User: The target is an AlpA family phage regulatory protein from Burkholderiales.

Target sequence: MPANGVFIRRYLRPKVAAKKLGIADSTLWLKIKTDPDFPQPIKIGPNTTVLIEDEIDHYVSTRSREAR

Starting antibody Fv, numbered sequentially along each chain: VH: QVQLVQSGAEVKKPGASVKVSCKASGYEFEFSGISWVRQAPGQGIEWMGWIDPEEGDTNYAQKVQGRVTMTTDRSTSTAYMDLRSLRSDDTAVYYCARTAGGKKSGGKYQPQILVWGQGTTVTVSS VL: DVVMTQSPLSLPVTLGQPASISCRSSQSLVDDDGNNRLNWFQQRPGQSPRRLIYKASDRASGVPDRFSGSGSGTDFTLKISRVEAEDVGFYYCMQNRQLPLTFGGGTKVEIK

Computed backbone of the complex, before any changes:
């Protein structure tokens, strides 16, 4: 498809986001709770919690691992 | 989208109390903290405190300690800020805000304000 | 408490020209992980604040790349490379290095 004139926001399910970050699911949720700079999930439906891919990609590019 | 909808404007006399509500939507309420912040007319922005909806833990700014109570109702995804013994210098727009990093990590507490509510004007005058 | 000082207080700008806002803190904002705990918020007329920058230089999601942050330690700058009409409003720095969270006094950006 031609890419001209269309912008599509991509979302990641939490499990996919964890895989992309190279961390366990439980570590993902801990970071959501404790890391002020970690991408925060949103709901796009009543049972659909996602993370914004651009935010995850940014987090990876600047700080994929942080000292505790 | 993440949205924080606050209760309407209030006019109060000195010595009264005000309770502002903040209904959150677009995320799992218990997974992020709520900060309360105020902005007096023609003044800067002042942080008042923070609450963790999951555990109910609070941290209040010293200036309002003893006069403020922050609570949540997880069943309605609503946060509340109750400010007592109002004075004329409490006149401000009050904001709730979704806050990341609400649980302590490594013994440090560095919450991040993400998304603000629309604000609630509270006017205290005789 | 960490005191945050912004300059200028008022910044009249010409459309399409750059703008620069300074923020200084009374103590270092570098945390134990080496991150600068400095944030920038935009408040358009009649609206609530919106986050632009965190960790001194990271743009929040959806923020145009004409906004950039720089600086470290105690001296920080927000730059708008080409001011647009929608950029009118107040800009605030905020530190989240420690509680209480504290804000700069604000900078009013207006088109001259």
């Amino acid at each position: 498809m031609p890419a001209n004139g269309v912008f599509i926001r991509r979302y990641l399910r939490p499990k996919v986001a964890a895989k992309k970050l190279g961390i366990a699911d439980s570590t993902l949720w801990l970071k959501i709770k404790t890391d002020p700079d970690f991408p925060q999930p949103i709901k796009i439906g009543p049972n659909t919690t996602v993370l914004i891919e651009d935010e995850i990609d940014h987090y990876v590019s600047t700080r994929s691992r942080e000292a505790r | 989208q993440v949205q924080l909808v606050q209760s309407g404007a209030e006019v109060k006399k000195p010595g009264a109390s005000v309770k502002v509500s903040c209904k959150a939507s677009g995320y799992e309420f218990e997974f992020s903290g709520i900060s309360w912040v105020r902005q007096a007319p023609g003044q800067g922005i002042e942080w008042m405190g923070w609450i963790d909806p999951e555990e109910g833990d609070t941290n209040y700014a010293q200036k309002v300690q003893g006069r403020v109570t922050m609570t949540t109702d997880r069943s309605t995804s609503t946060a509340y800020m109750d400010l007592r013994s109002l004075r004329s210098d409490d006149t401000a727009v009050y904001y709730c805000a979704r806050t990341a990093g609400g649980k302590k990590s490594g013994g440090k507490y560095q919450p991040q304000i993400l998304v603000w509510g629309q604000g609630t004007t509270v006017t205290v005058s005789s | 408490d960490v005191v945050m000082t912004q300059s200028p207080l008022s910044l009249p700008v010409t459309l399409g020209q750059p703008a620069s806002i300074s923020c200084r803190s009374s103590q270092s904002l570098v945390d134990d992980d080496g991150n600068n705990r400095l944030n920038w918020f935009q408040q358009r007329p009649g609206q609530s604040p919106r986050r632009l920058i965190y960790k001194a230089s990271d743009r929040a999601s959806g923020v145009p790349d004409r906004f950039s942050g720089s600086g470290s330690g105690t001296d920080f700058t927000l730059k708008i490379s080409r001011v647009e009409a929608e950029d009118v409003g107040f800009y605030y720095c905020m530190q989240n290095r420690q509680l209480p969270l504290t804000f700069g006094g604000g900078t009013k950006v207006e088109i001259k």

Expert: All structures and outcomes here come from comparing computed models, not from measurements.

User: For the first trial, evaluate the effect of VH R98K+K108Y on affinity.

Expert: No discernible effect is predicted, so the starting design remains the template, the design each trial builds on. In CDR-H3, Arg98 hydrogen-bonds to the backbone of target Pro41, while Lys98 bonds to target Gln40, plausibly an even trade. VH position 108 has no stable contact either way.

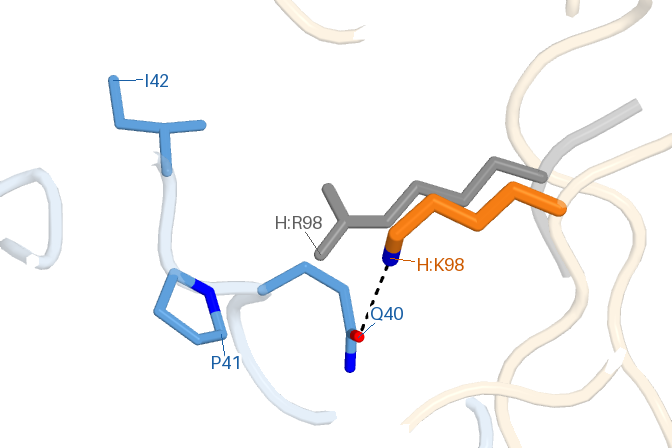
VH R98K near target Gln40, Pro41 and Ile42, with the old side chain gray, the new one orange and target residues blue. Here and below, any dashes link polar atoms that lie close in one sampled model; the text follows the consensus of the predictions, so the two can differ.

User: Rank VH E54Q+R98K+S105E with VL D33K against the template.

Expert: The variant is predicted to bind more strongly and becomes the template. VH Gln54 replaces a salt bridge to target Lys33 with a hydrogen bond, VH Lys98 again bonds to target Gln40, and VH Glu105 gains a hydrogen bond to target Thr34. VL Lys33 only grazes the target. The added CDR-H3 bond may help, but no mutation is isolated.

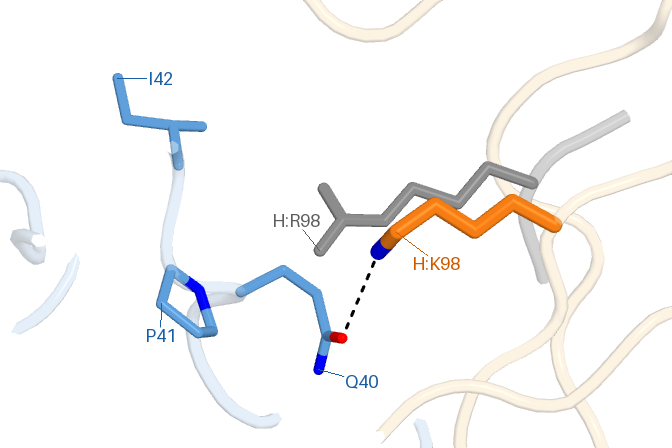
VH R98K beside target Gln40, Pro41 and Ile42.

User: Does VH F31Y+Q54D with VL K33L+K55N do anything to binding?

Expert: Yes, it weakens predicted binding. VH Tyr31 keeps the packing against target Trp29 and also reaches target Lys33, which gains a salt bridge from VH Asp54 but loses its backbone bond to VH Gly101. VL Asn55 hydrogen-bonds to target Asp37 instead of Thr62. The lost bonds may outweigh the gains.

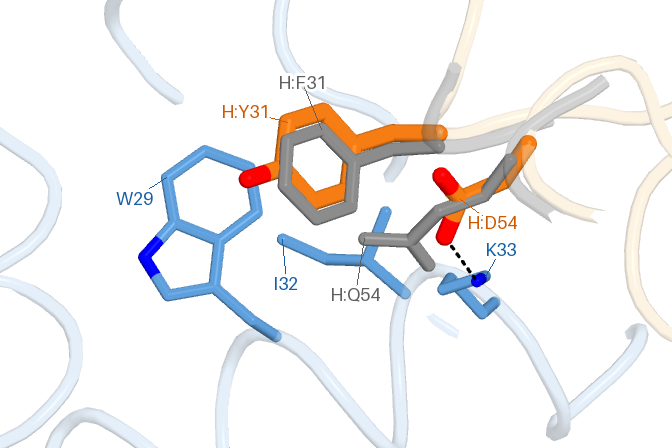
VH F31Y+Q54D with target Trp29, Ile32 and Lys33.

User: Does VH D52Y+G101L+E105Y with VL N96Q gain or lose affinity?

Expert: It loses a great deal in the prediction. The VH tyrosines remove Asp52's salt bridge to target Lys33 and Glu105's bond to target Thr34. VH Tyr52 and Leu101 both press against that lysine, the pose shifts, and other hydrogen bonds disappear, suggesting that this polar patch accommodates bulk poorly.

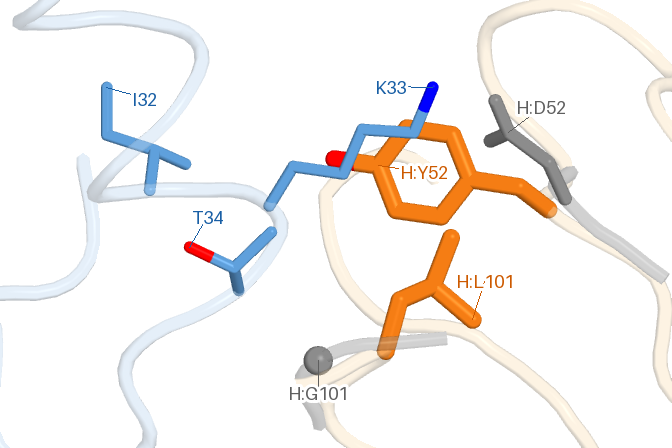
VH D52Y+G101L near target Lys33 and Thr34, with the old binder overlaid on the new pose.

User: How does binding shift, if at all, with VH Y27R+E28A and VL R37T+D58P?

Expert: Predicted binding shifts sharply downward, and the pose is too uncertain to assign contacts. In the template, VH Glu28 pairs with target Lys43 and VL Arg37 with target Asp37, so removing both salt bridges is a plausible cause.

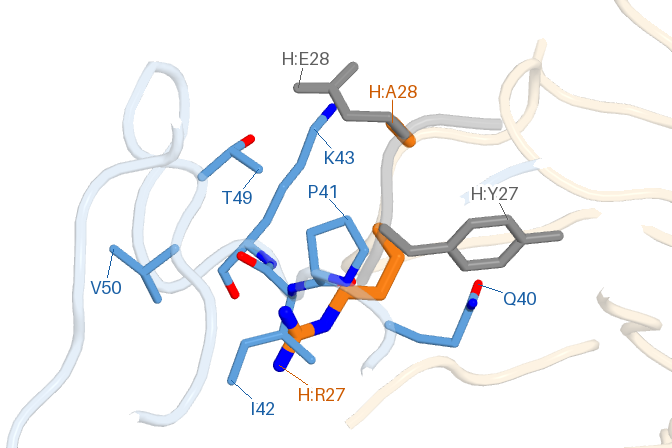
VH Y27R+E28A overlaid on the earlier pose, near target Pro41, Lys43 and Thr49.

User: Evaluate the effect of VH G26W+K108Y.

Expert: Predicted affinity increases, and this becomes the template. In CDR-H1, Trp26 keeps glycine's backbone hydrogen bond to target Lys43 and adds packing against target Lys43 and Gly45. A broad ring can cover a lysine's hydrocarbon stem and the strand exposed at a glycine. That seems the likelier explanation, since VH Tyr108 makes no lasting contact.

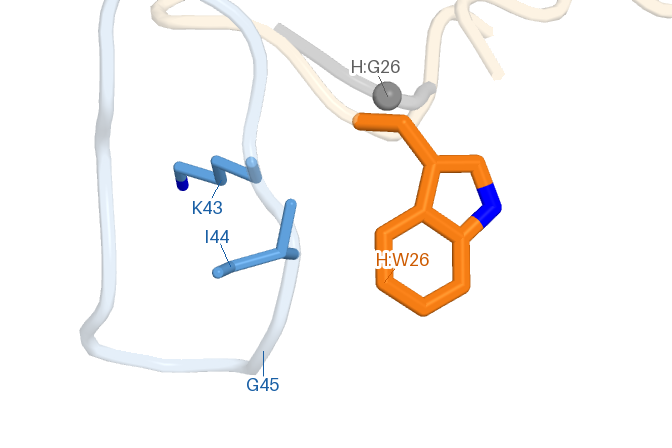
VH G26W beside target Lys43, Ile44 and Gly45.

User: Which binds more strongly, the template or VH Y27T+Q110D+Q112E with VL N35G?

Expert: The template, by a wide predicted margin. The variant cannot be placed reliably, so its contacts offer no explanation. In the template, VH Gln112 rests on target Pro36 and VH Gln110 brushes it. Acids there might be repelled by target Asp35 and Asp37.

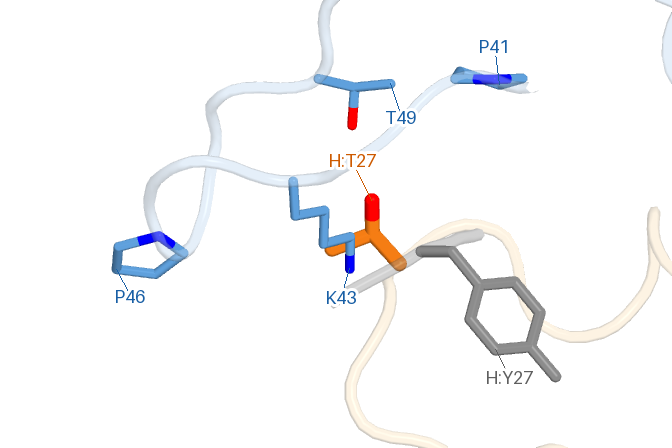
VH Y27T overlaid on the earlier pose, near target Pro41 and Lys43.

User: Does VH W26F+Y27Q change binding at all?

Expert: Yes, modelled binding is far weaker. The smaller VH Phe26 loses tryptophan's packing and backbone bond, only skimming target Lys43. VH Gln27 now lies against that lysine, but hydrogen bonds to target Thr49 and Gln40 vanish. Together the mutations may unseat CDR-H1 from the strand.

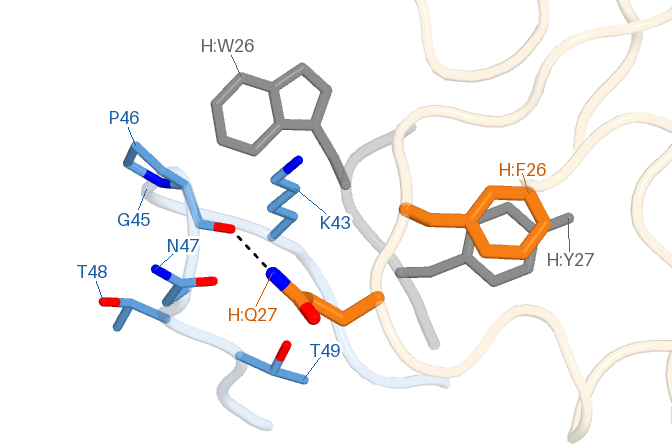
VH W26F+Y27Q near target Lys43, Gly45 and Thr49, with the old binder overlaid on the new pose.

User: Explain whether VH Y27F+D52S+G101N with VL S61G gains or loses affinity.

Expert: It is predicted to lose heavily. Target Lys33 loses its salt bridge to VH Asp52 and its hydrogen bonds to VH positions 54 and 101. VL Gly61 also gives up serine's bond to target Glu55. New packing elsewhere apparently cannot replace these polar contacts.

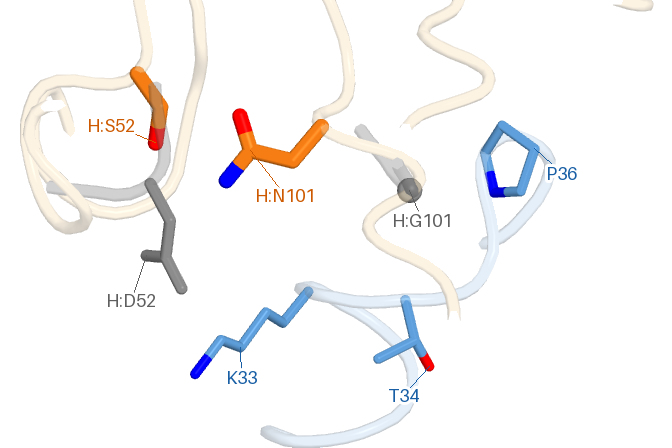
VH D52S+G101N with target Lys33, Thr34 and Pro36.

User: Can you tell me how binding shifts, if at all, with VH Y27F+E55T?

Expert: It shifts downward in the prediction. VH Phe27 touches the target as lightly as tyrosine does, while VH Thr55 drops a salt bridge to target Lys33. The missing charge or the missing tyrosine hydroxyl could be responsible, and this trial cannot separate them.

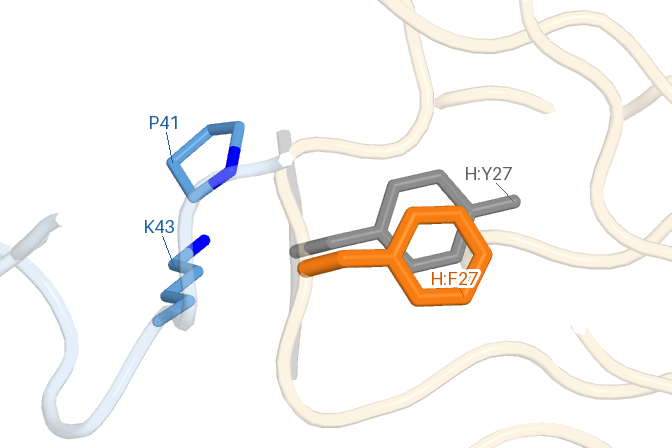
VH Y27F beside target Pro41 and Lys43.

User: Evaluate VH F31A+Q54D with VL R37K+Y54N.

Expert: Computed affinity decreases. VH Ala31 still meets target Trp29, and VL Lys37 preserves the salt bridge to target Asp37. VH Asp54 pairs with target Lys33, but VH Glu55 and VL Lys55 lose their salt bridges. Removing two aromatic rings may also loosen the fit.

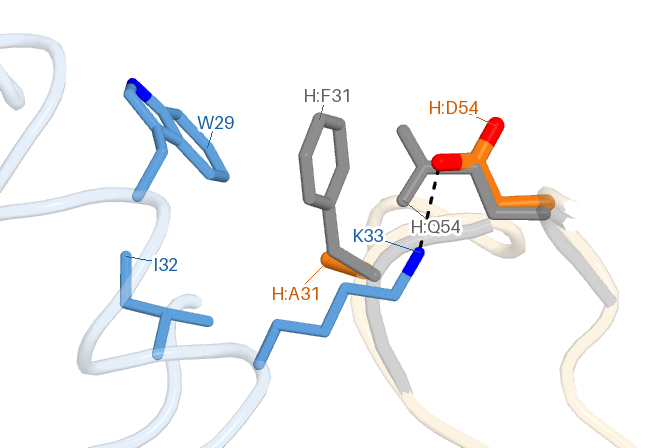
VH F31A+Q54D with target Trp29, Ile32 and Lys33.

User: Rank VH K98R+L114I with VL R37L+K55L against the template.

Expert: The template is expected to bind more strongly. VH Arg98 returns to the backbone of target Pro41, and VH Ile114 packs against target Gln40 as leucine does. The VL leucines remove both salt bridges to target Asp37, probably leaving its charge poorly compensated.

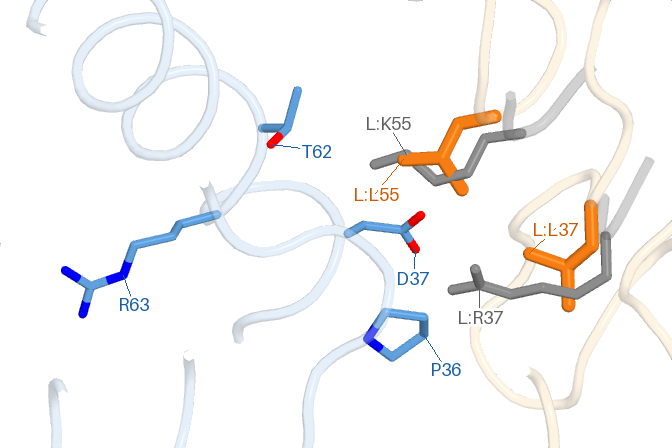
VL R37L+K55L near target Pro36, Asp37 and Thr62.

User: Does VH Q54E+K98Q do anything to binding?

Expert: Yes, it is predicted to weaken it. VH Glu54 regains a salt bridge to target Lys33 while VH Glu55 loses its own, suggesting that the acids compete for one lysine. The shorter, neutral VH Gln98 also loses the hydrogen bond to target Gln40.

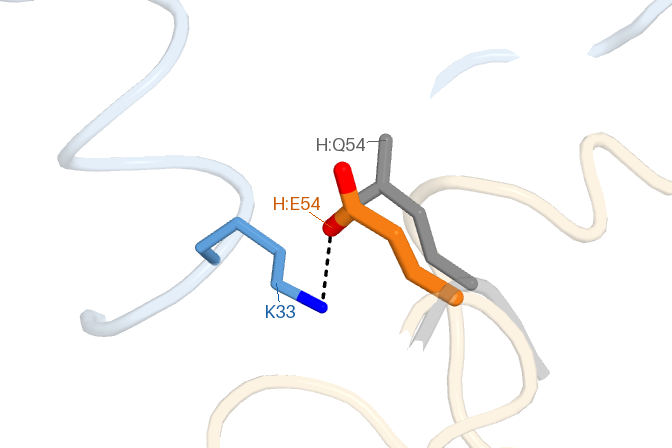
VH Q54E beside target Lys33, with the old binder overlaid on the new pose.

User: Does VH A100I+G101S gain or lose affinity?

Expert: It loses predicted affinity. VH Ile100 extends alanine's contact with target Pro36 to Thr34, Asp35 and Gln40. VH Ser101 still bonds to the backbone of target Lys33, though no longer backbone to backbone. The contacts don't clearly explain the loss, but isoleucine may cover polar groups without satisfying them.

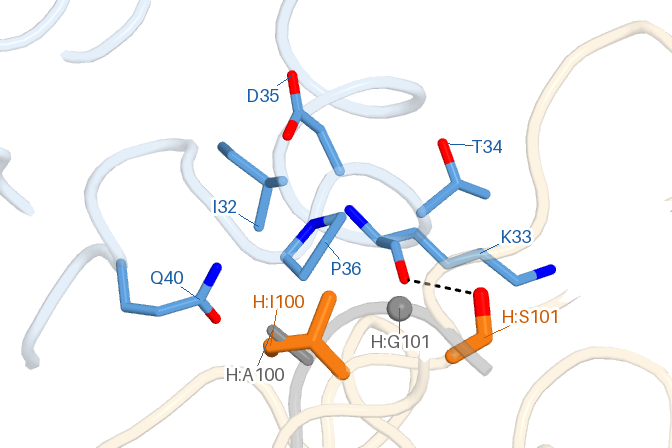
VH A100I+G101S near target Lys33, Thr34, Pro36 and Gln40.

User: How does binding shift, if at all, with VH W26G+G33L+E105S and VL K33D?

Expert: Modelled binding shifts downward. VH Gly26 keeps its backbone bond but loses the ring's packing, and VH Ser105 gives up the template's salt bridge to target Lys31. VH Leu33 makes no stable contact. Relieving like-charge encounters with target Asp35 and Arg63 apparently does not compensate.

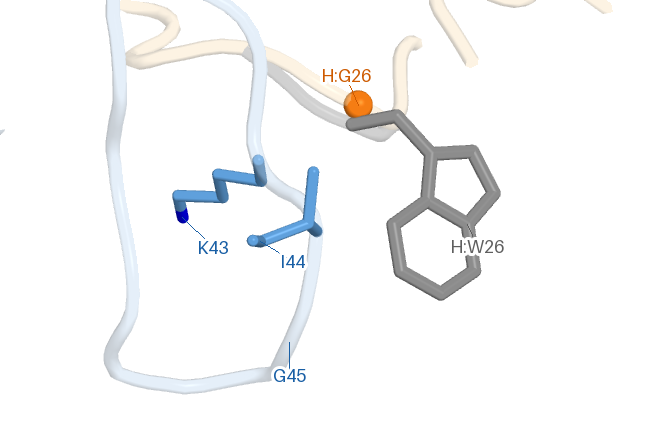
VH W26G beside target Lys43, Ile44 and Gly45.

User: Evaluate VH F31M+S32N with VL Y54N+S61G.

Expert: Predicted affinity falls steeply. VH Met31 stays on target Trp29 and reaches target Lys33, which loses its salt bridge to VH Glu55. VH Asn32 bonds to target Gln40 while VH Lys98 lets go, and VL positions 54 and 61 both lose contact. The new contacts may merely displace old ones as the VL grip loosens.

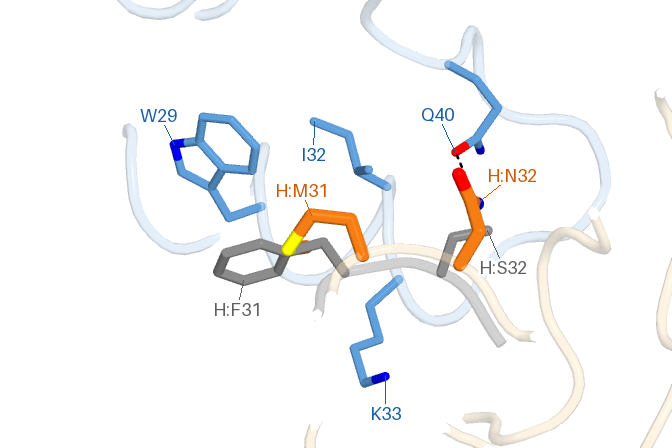
VH F31M+S32N with target Trp29, Lys33 and Gln40.

User: Rank VH E55D+G102S+P111I with VL S61Y against the template.

Expert: The variant is predicted to be stronger and becomes the template. VL Tyr61 trades serine's hydrogen bond for broader packing against target Arg9, Ile52 and Glu55, a mixed surface suited to a polar aromatic ring. VH Ser102 settles against target Thr34, whose backbone now bonds to VH Lys104, and VH Ile111 brushes target Pro36. These gains together seem to outweigh several lost polar contacts, including the salt bridge to target Lys33 that the shorter VH Asp55 no longer makes.

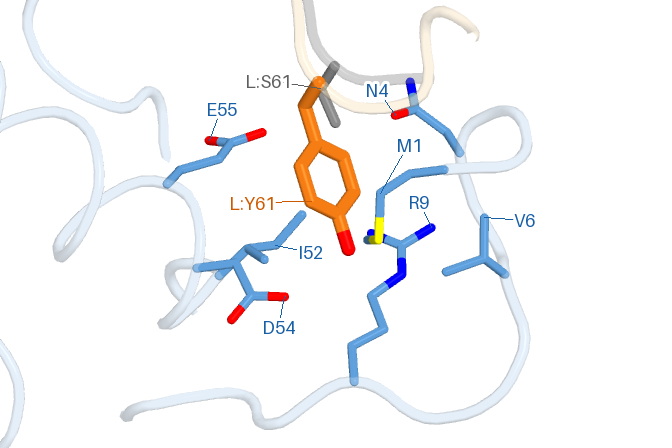
VL S61Y near target Arg9, Ile52 and Glu55.

User: Which design is best overall?

Expert: The best carries VH G26W+E54Q+E55D+R98K+G102S+S105E+K108Y+P111I and VL D33K+S61Y. It has a confidently modelled interface and is predicted to bind far better than the start.

Its sequence: VH: QVQLVQSGAEVKKPGASVKVSCKASWYEFEFSGISWVRQAPGQGIEWMGWIDPQDGDTNYAQKVQGRVTMTTDRSTSTAYMDLRSLRSDDTAVYYCAKTAGSKKEGGYYQIQILVWGQGTTVTVSS VL: DVVMTQSPLSLPVTLGQPASISCRSSQSLVDDKGNNRLNWFQQRPGQSPRRLIYKASDRAYGVPDRFSGSGSGTDFTLKISRVEAEDVGFYYCMQNRQLPLTFGGGTKVEIK

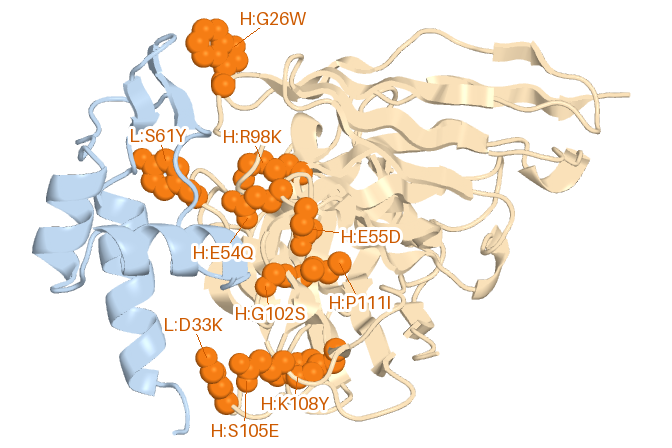
The final complex, with the target pale blue, the binder pale orange and side chains that differ from the start as orange spheres.

User: What does this target want from a binder?

Expert: The predictions favor aromatic packing around a polar center, though every trial combines mutations, so individual preferences are inferences. The favored rings are VH Trp26 on target Lys43 and Gly45, VH Phe31 on target Trp29, and VL Tyr61 on target Arg9, Ile52 and Glu55.

They also favor well-placed charged side chains: VH Glu28 by target Lys43 and Thr49, VH Asp52 at target Lys33, VH Lys98 at target Gln40, and VL Arg37 and Lys55 at target Asp37. Small residues at VH 100 to 102 suit the stretch from target Lys33 to Pro36.

The models argue against stripping those charges, enlarging VH Gly101, returning an acid to VH position 54, or replacing VH Tyr27 despite its light contact. Extra contacts alone do not ensure better predicted binding, especially when existing hydrogen bonds are lost along the way.